Minibinder variants against a CdvA-like coiled-coil protein

The target is a CdvA-like coiled-coil domain-containing protein from Thermoproteota.

Target sequence: MSISIESIAPVIGQTITDVYGRKAGVLVSIYSDIDGKVTAIEIMVNDSHYETLPSERLEHGVDGLKILPEWLVEAKKLERKLDILKKRFKATEELYKKNQIPAHAYRELKDKFSKEVEKAKVEVKNIKDVLRRRLYELENFVIHIEKAMTHLMVNYTAGEVPENGFKISADLMRFARQTALEEKKDLEKHVSLIEKLEQELVSVTTSGAEEQSLVPPVPATASASATPLSVKVVS

Starting binder sequence: SRRPVTDAEVDRLARRLAALAVRKGREARGISPDDPNDPSDDLFDFMVAVIFALLRAYYTDDQIRAIAAAV

A model of the two together, with the target as the first chain:
């Protein structure tokens, strides 16, 4: 789960890529705690631009060390939070239905849960704005690449650029467009997943509230068969 | 109204235009048609994708038909 300094130390001085294969920078330093657990890395993006990346931005596997986009890290955190909230609500409802928690504890848990759900809805709105901004950036980047490639093709057709330079430059632009489209596809996937998870969470809480409000009270004055019922449970 | 131009028709046009661009560019440099330095399949497909995007972004179906007839 955690990354050890020994496992990535051999990569110092080498170029590392993001998960889409684009160059992120040269690994120039590793920050670790006393147990040798990596807490951050330093990358050189260019001679005047160094960045510290926290360990949560790192993916280390069979393909080596890769950099995760910040939006992906944040999206996955929220996805886990939404799923946990849904599971906690369902568990609380199950325990109450089985009379395994008293009504006052149930009400306290439901109130706390409600506040966490409203906070999570705000987080969903915020993350969707971040994801949509990145989508817009990638769409514009693709258009930018297509424009540049169109101009290169015109110059090539006119005999103004050498064959080898055309092939190298076009291949660079092909890779840039391809990886931008891959990231766009992932963004769309995660927007959909977050929307689905939020809908599931809201549905679970709305159904619970509706069930509670749809259970009519037994009116003491209207019951022809009743001694007054115990008001042991109040929702 | 006339039938819409299909994506398959636009793809065929884009492939013809890409092939034309390669041929004209090599002719302009005096490169023999027999020279084995043709673009790779991946590079050619990229040229096609860019031309396809251009045709769909900036041209109406009538304009695309006119280009296809002229090529």
């Amino acid at each position: 789960m955690s990354i050890s300094i020994e496992s990535i130390a051999p990569v110092i001085g080498q170029t590392i890529t993001d998960v889409y294969g684009r160059k992120a920078g040269v690994l120039v330093s590793i920050y670790s705690d006393i147990d040798g657990k990596v807490t951050a890395i330093e990358i050189m993006v260019n001679d005047s631009h160094y960045e510290t990346l926290p360990s949560e931005r790192l993916e280390h596997g069979v393909d080596g060390l890769k950099i995760l986009p910040e939006w992906l890290v944040e999206a996955k955190k929220l996805e886990r939070k939404l799923d946990i909230l849904k599971k906690r609500f369902k568990a609380t409802e199950e325990l109450y239905k089985k009379n395994q928690i008293p009504a006052h504890a149930y009400r306290e848990l439901k109130d706390k849960f409600s506040k966490e759900v409203e906070k999570a809805k705000v987080e969903v709105k915020n993350i969707k704005d971040v994801l949509r901004r990145r989508l817009y950036e990638l769409e514009n980047f693709v258009i930018h690449i297509e424009k540049a490639m169109t101009h290169l093709m015109v110059n090539y057709t006119a005999g103004e650029v050498p064959e080898n330079g055309f092939k190298i430059s076009a291949d660079l632009m092909r890779f840039a467009r391809q990886t931008a489209l891959e990231e766009k596809k992932d963004l769309e996937k995660h927007v959909s997943l977050i929307e689905k998870l939020e809908q599931e969470l809201v549905s679970v809480t709305t159904s619970g509230a509706e069930e509670q409000s749809l259970v009519p009270p037994v009116p003491a004055t209207a019951s022809a068969s009743a001694t007054p019922l115990s008001v042991k449970v109040v929702s | 109204s006339r039938r819409p131009v299909t994506d398959a028709e636009v793809d065929r046009l884009a492939r013809r235009l890409a092939a034309l661009a390669v041929r004209k560019g090599r002719e302009a440099r005096g490169i023999s048609p027999d020279d084995p330095n043709d673009p790779s399949d991946d590079l050619f497909d990229f040229m096609v994708a860019v031309i396809f995007a251009l045709l769909r972004a900036y041209y109406t179906d009538d304009q695309i038909r006119a280009i296809a007839a002229a090529v």

All structures and binding outcomes here are computed predictions, and none has been measured in an experiment.

1. What does L43E do in the binder's second helix, where the leucine rests against target K167 and A170? The mutation is predicted to be harmful, and the starting design remains the template, the best design so far. The variant cannot be placed reliably on the target. A charged carboxylate is probably a poor match for an alanine and the hydrocarbon stem of a lysine.

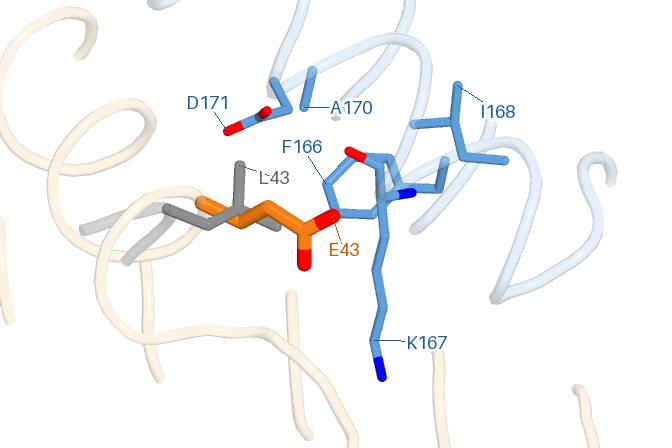
L43E is overlaid on the template's pose near target K167 and A170, with the old side chain gray, the new one orange and target residues blue. Each close-up shows one of several predicted models, with close polar atoms joined by dashes; only those that persist from model to model count as bonds in the text.

2. In the first helix, binder R29 lies against target Y156 and G159 and hydrogen-bonds to the backbone of Y156 and V161, so how does R29N fare? It is predicted to be very helpful and becomes the template. The asparagine hydrogen-bonds to the backbone of target V161 and E163 and touches P162 and E163, while binder I31 also comes against E163. A short, neutral amide seems to fit this target loop more closely than a long arginine.

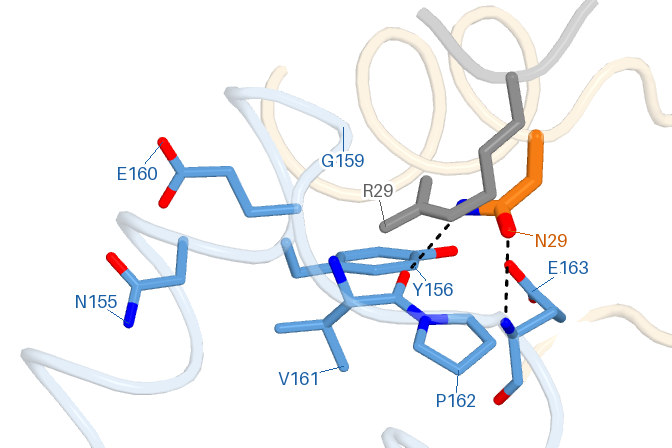
R29N is shown with target Y156, G159, V161, P162 and E163.

3. What follows from G25A, at a first-helix glycine that only grazes target Y156, T157 and E163? The change is predicted to be very harmful and is dropped. The new methyl meets target Y156 and T157, but binder N29 loses its backbone hydrogen bond to target V161 and its contact with P162. Even this small side chain may prop the helix away from the loop.

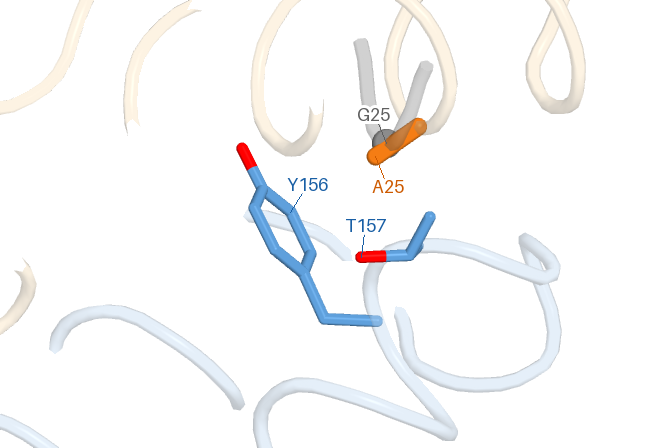
G25A appears beside target Y156 and T157.

4. How does N37R/F46I compare, when the backbone of binder loop residue N37 hydrogen-bonds to target K167 and second-helix F46 sits among target M149, M173, R174 and R177? The pair is predicted to be very harmful, so the template stands. No dependable bound arrangement emerges. A branched isoleucine may fill the ring's space poorly, though the two mutations cannot be judged separately.

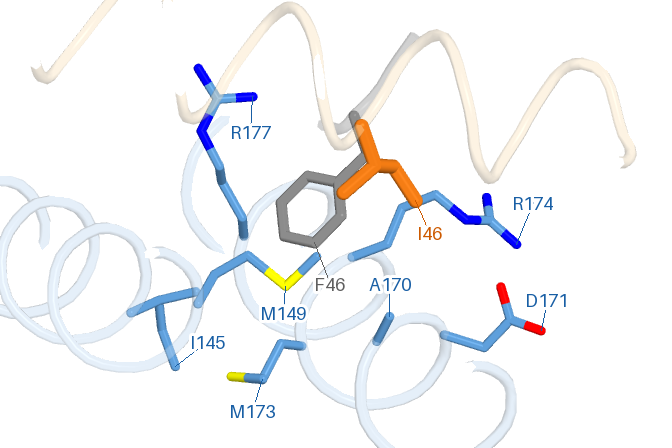
F46I is superimposed on the template's pose among target M149, M173, R174 and R177.

5. What about N29D, given the asparagine's hydrogen bonds to the target backbone at V161 and E163 and its contacts with P162 and E163? This is predicted to be strongly harmful and is not kept. The binder's placement becomes uncertain. Aspartate has nearly the same shape, so the likely trouble is chemical: its side chain cannot donate a hydrogen bond, and it would bring negative charge close to target E163.

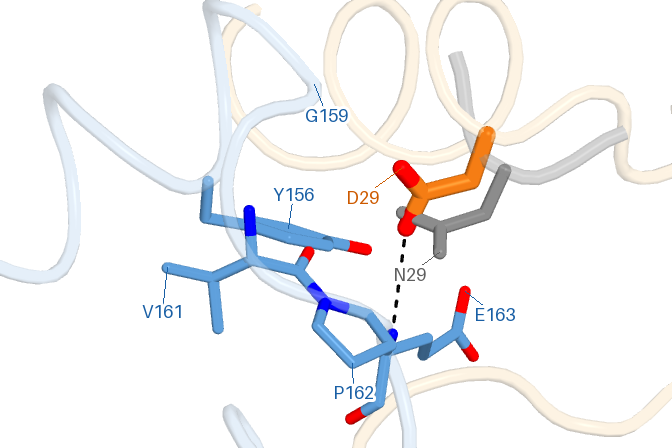
N29D is drawn with target V161, P162 and E163.

6. Where does G25K/R26A lead, with binder G25 skimming target Y156, T157 and E163, and its neighbor R26 near the like charge of target K167? The combination is predicted to be very harmful, leaving the template unchanged. The modelled complex is too uncertain to read contacts from. Lysine plausibly crowds the space at position 25, although removing the arginine may also contribute.

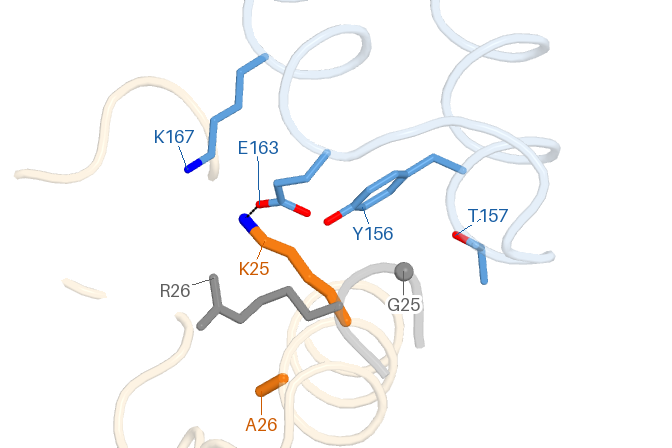
G25K/R26A is seen alongside target Y156, T157, E163 and K167.

7. First-helix A21 makes only faint contact with target Y156 and T157, so what is the effect of A21V? It is predicted to be helpful and joins the template. Valine settles against target M153 and T157. Its extra methyl groups probably fill a gap that alanine leaves beside the methionine and threonine.

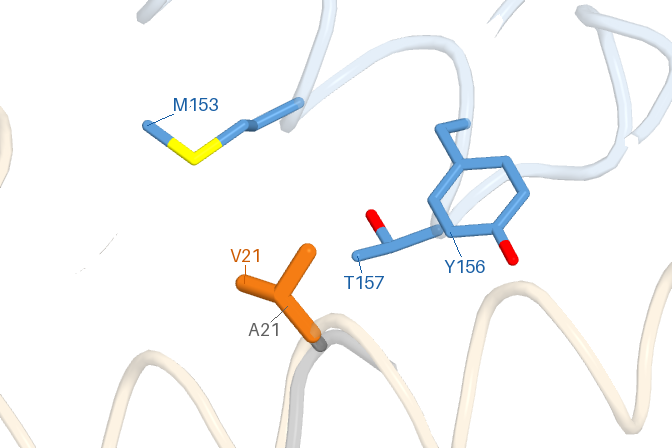
A21V is pictured with target M153, Y156 and T157.

8. Does I51M matter, at a second-helix isoleucine that leans on target M153? The swap is predicted to be harmless, with no real gain, and the template keeps I51. Methionine touches the same target residue, which suggests that either hydrophobic side chain can cover it.

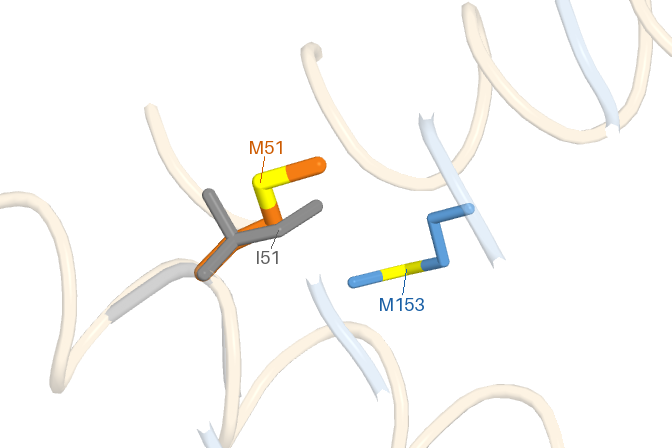
I51M is shown next to target M153.

9. What comes of I31K/F46W, when binder loop residue I31 touches target E163 and F46 nestles among target M149, A170, M173, R174 and R177? Together they are predicted to be very harmful, and neither is retained. Lysine still touches E163, while tryptophan keeps the ring's partners, reaches target I145 and hydrogen-bonds to the A170 backbone. Binder R26 and D38 gain salt bridges to target E163 and K167, respectively, though D38 also nears the like charge of E163. Meanwhile binder N37 loses its bond to K167, and L43 leaves target K167 and A170. The larger ring may disturb neighboring packing, but the lysine could share the blame.

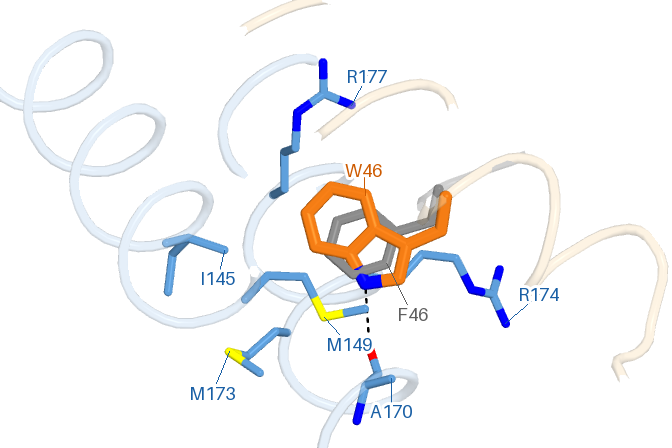
F46W appears among target I145, M149, A170, M173, R174 and R177.

10. Farther along the second helix, L54 just brushes target T150 and A57 has no lasting target contact, so how does L54N/A57R perform? The pair is predicted to be helpful and is carried forward. Binder N54 hydrogen-bonds to T150, and R57 forms a salt bridge with target E146. Polar partners appear to suit this hydroxyl and carboxylate, although either mutation could supply most of the benefit.

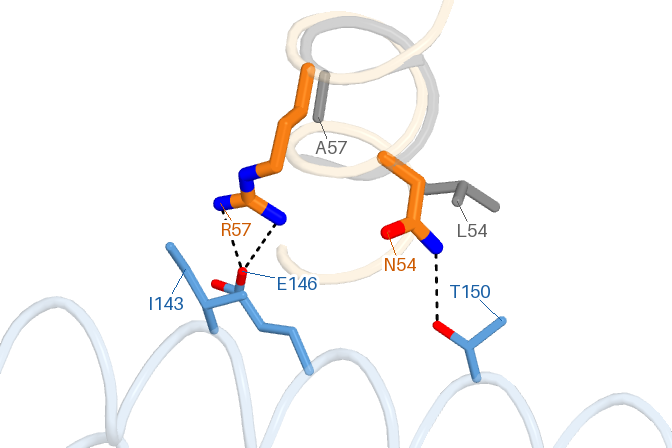
L54N/A57R is drawn with target I143, E146 and T150.

11. What happens with K24A/N29D, where first-helix K24 lies on target T157 and N29 hydrogen-bonds to the backbone of target V161 and E163? It is predicted to be very harmful and is set aside. Alanine still touches T157. Aspartate keeps the E163 backbone bond but loses the one to V161 and sits near E163's negative charge. A new salt bridge from binder R26 to E163 does not make up the difference. Given round 5, N29D is probably enough to explain the result.

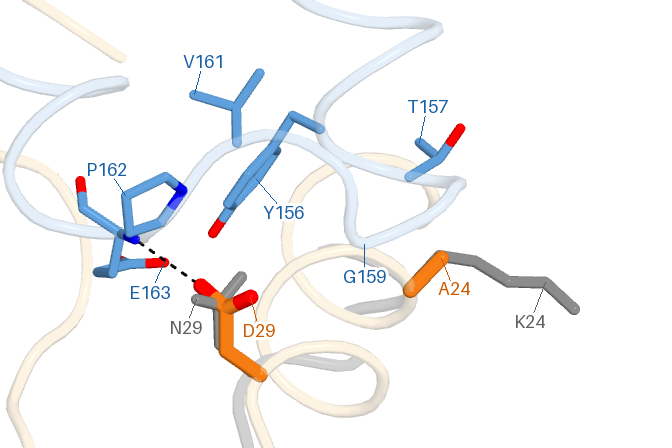
K24A/N29D is shown with target T157, V161, P162 and E163.

12. How does the design respond to D38N/F46P, which replaces a loop aspartate lightly touching target K167 and the ring lodged among target M149, A170, M173, R174 and R177? The change is predicted to be severely harmful, and the template stays. The variant has no trustworthy position on the target. Proline removes the aromatic surface and tends to disrupt helices, making it the likelier cause, but D38N is not tested alone.

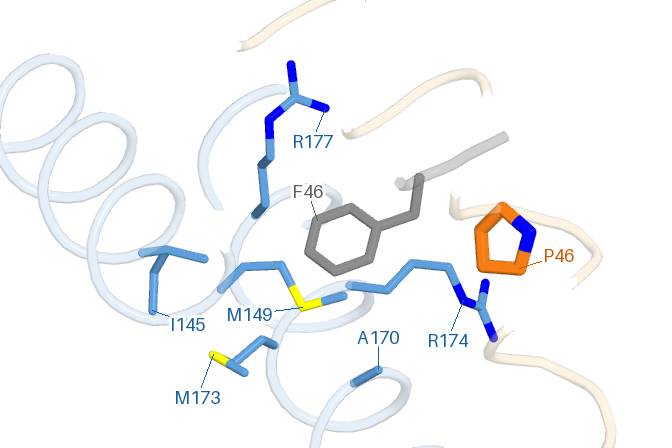
F46P is laid over the template's pose near target M149, A170, M173, R174 and R177.

13. And L43K/F46M, which changes both the leucine on target K167 and A170 and that same phenylalanine? This pair is predicted to be very harmful and is discarded. No clear binding geometry is found. Lysine could be repelled by target K167, and flexible methionine lacks the ring's broad face, but their separate effects are unknown.

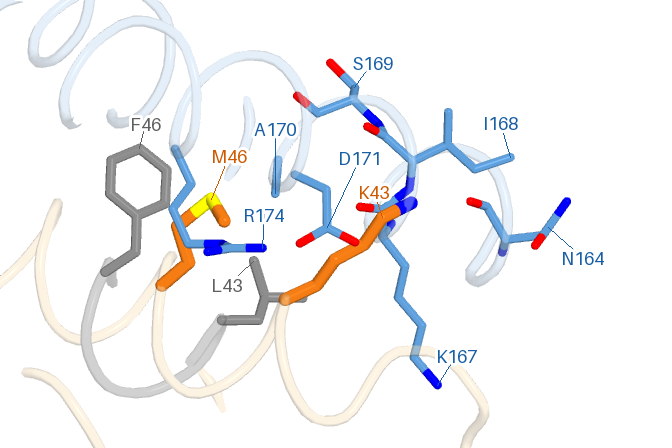
L43K/F46M is overlaid on the template's pose beside target K167, A170, D171 and R174.

14. Binder N54 hydrogen-bonds to target T150, so what does N54T change? It is predicted to be harmless, leaving the design about level, and N54 stays in the template. Threonine also bonds to T150, so a hydroxyl apparently serves as well as an amide here.

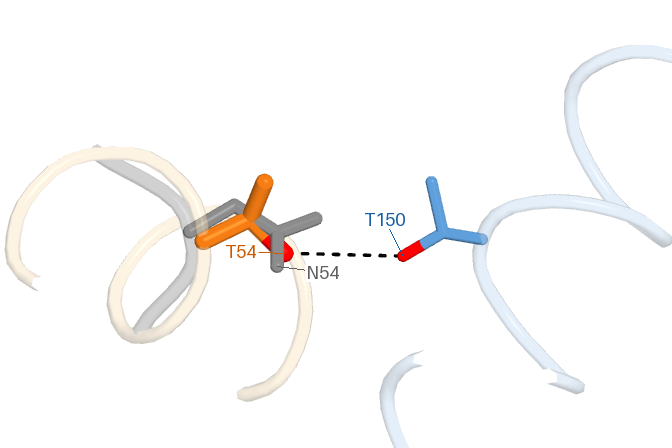
N54T is pictured beside target T150.

15. What is the result of G25H, at the glycine in glancing contact with target Y156, T157 and E163? The mutation is predicted to be very harmful, and glycine remains. Histidine hydrogen-bonds to E163, and binder N29 gains a bond to it too. However, binder V21 loses target M153 and T157, and N29 loses its bond to the target V161 backbone. As with alanine, added bulk seems to cost the neighbors more than the new contacts repay.

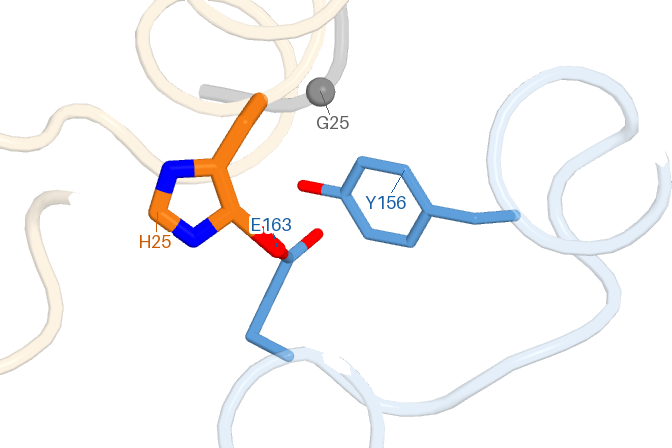
G25H is shown near target Y156 and E163, with the template laid onto the variant's pose.

16. How does D38G/Q63E turn out, when loop residue D38 scarcely reaches target K167 and third-helix Q63 has no consistent target contact? The pair is predicted to be helpful and becomes the template. Glycine only grazes target E163 and K167, and the new glutamate finds no steady partner. Elsewhere binder R26 settles against E163 in a salt bridge, while binder N29 and D42 stop packing against target E163 and R174, respectively. Removing an acid near E163 or loosening the loop may help, but the contacts do not settle the cause.

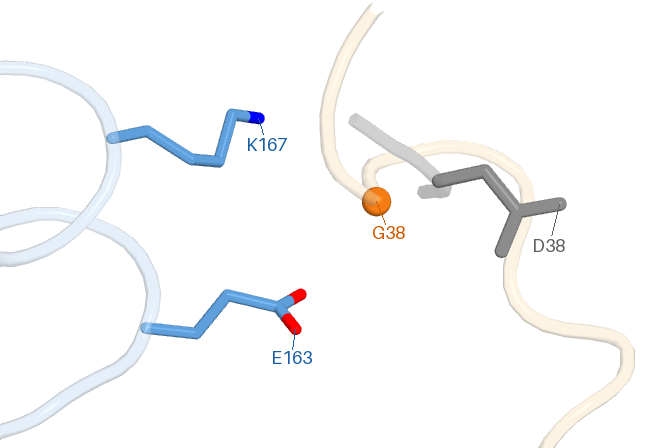
D38G appears with target E163 and K167.

17. Does V22I make a difference, at a first-helix valine that just brushes target Y156? It is predicted to be harmless but brings no advantage, so V22 is kept. Isoleucine makes similarly slight contact, and binder N29 loses its packing against target P162. The added carbon seems to find little useful surface.

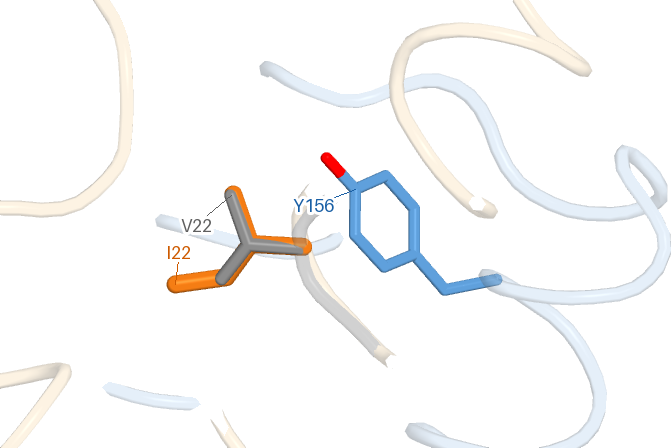
V22I is drawn next to target Y156.

18. What does I51Y do where the binder's isoleucine rests on target M153? The mutation is predicted to be harmless, about even with the template, and is not adopted. Tyrosine keeps the M153 contact, and binder D42 again touches target R174. Together with round 8, this suggests that position 51 accepts large side chains of quite different shapes.

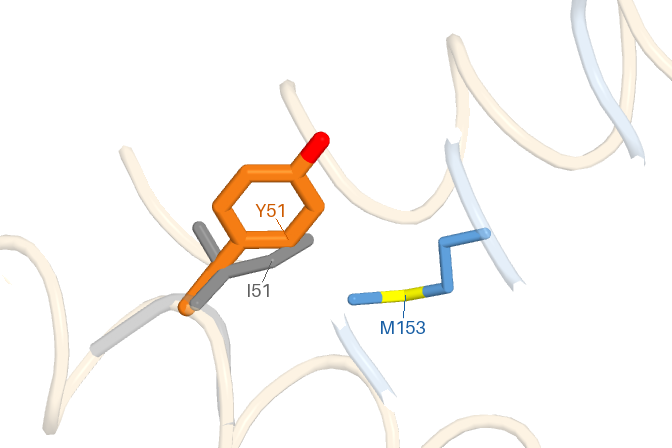
I51Y is seen alongside target M153.

The best design overall is the template from round 16, which carries A21V/R29N/D38G/L54N/A57R/Q63E. It is predicted to be far better than the start, and its interface is modelled with confidence.

Final binder sequence: SRRPVTDAEVDRLARRLAALVVRKGREANGISPDDPNGPSDDLFDFMVAVIFANLRRYYTDDEIRAIAAAV

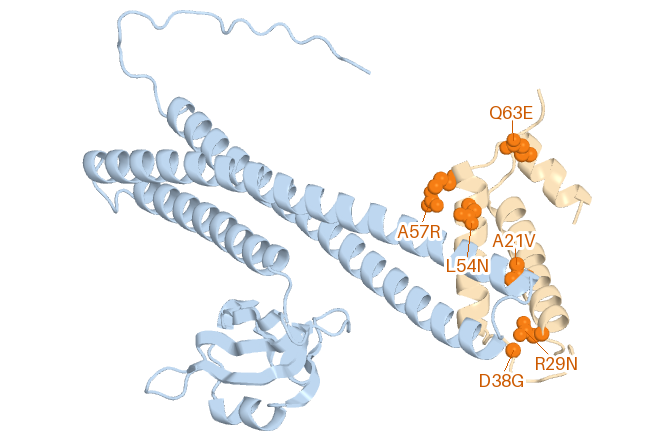
The whole final complex is shown with the target pale blue, the binder pale orange and the side chains that differ from the start as orange spheres.

Against this target, the predictions favor a hydrophobic face on the binder's second helix. Binder F46 lies among target M149, M173, R174 and R177, and binder L43 against target K167, A170 and D171. Every variant replacing either fares worse, although F46 is only ever changed alongside another residue. Binder M47, V50 and I51 gather around target M153, with methionine or tyrosine also tolerated at 51. Valine at binder position 21 extends this packing to target M153 and T157.

At the target loop around V161, the predictions favor a close fit: glycine at binder position 25 and a neutral asparagine at 29 to bond with the backbone. Nearby, binder R26 pairs with target E163, I31 rests on that same glutamate, and the binder's N37 backbone bonds to target K167. At the other end, the favored combination is a small hydrogen-bonding residue at binder position 54, facing target T150, and arginine at 57, facing target E146. D38G/Q63E is also favored as a pair, for less clear reasons.

The predictions argue against any added bulk at binder position 25, aspartate or arginine at 29, a charge at 43, and replacing the phenylalanine at 46. They also disfavor variants that gain new contacts at the expense of those made by binder V21, N29's bond to target V161, or binder L43.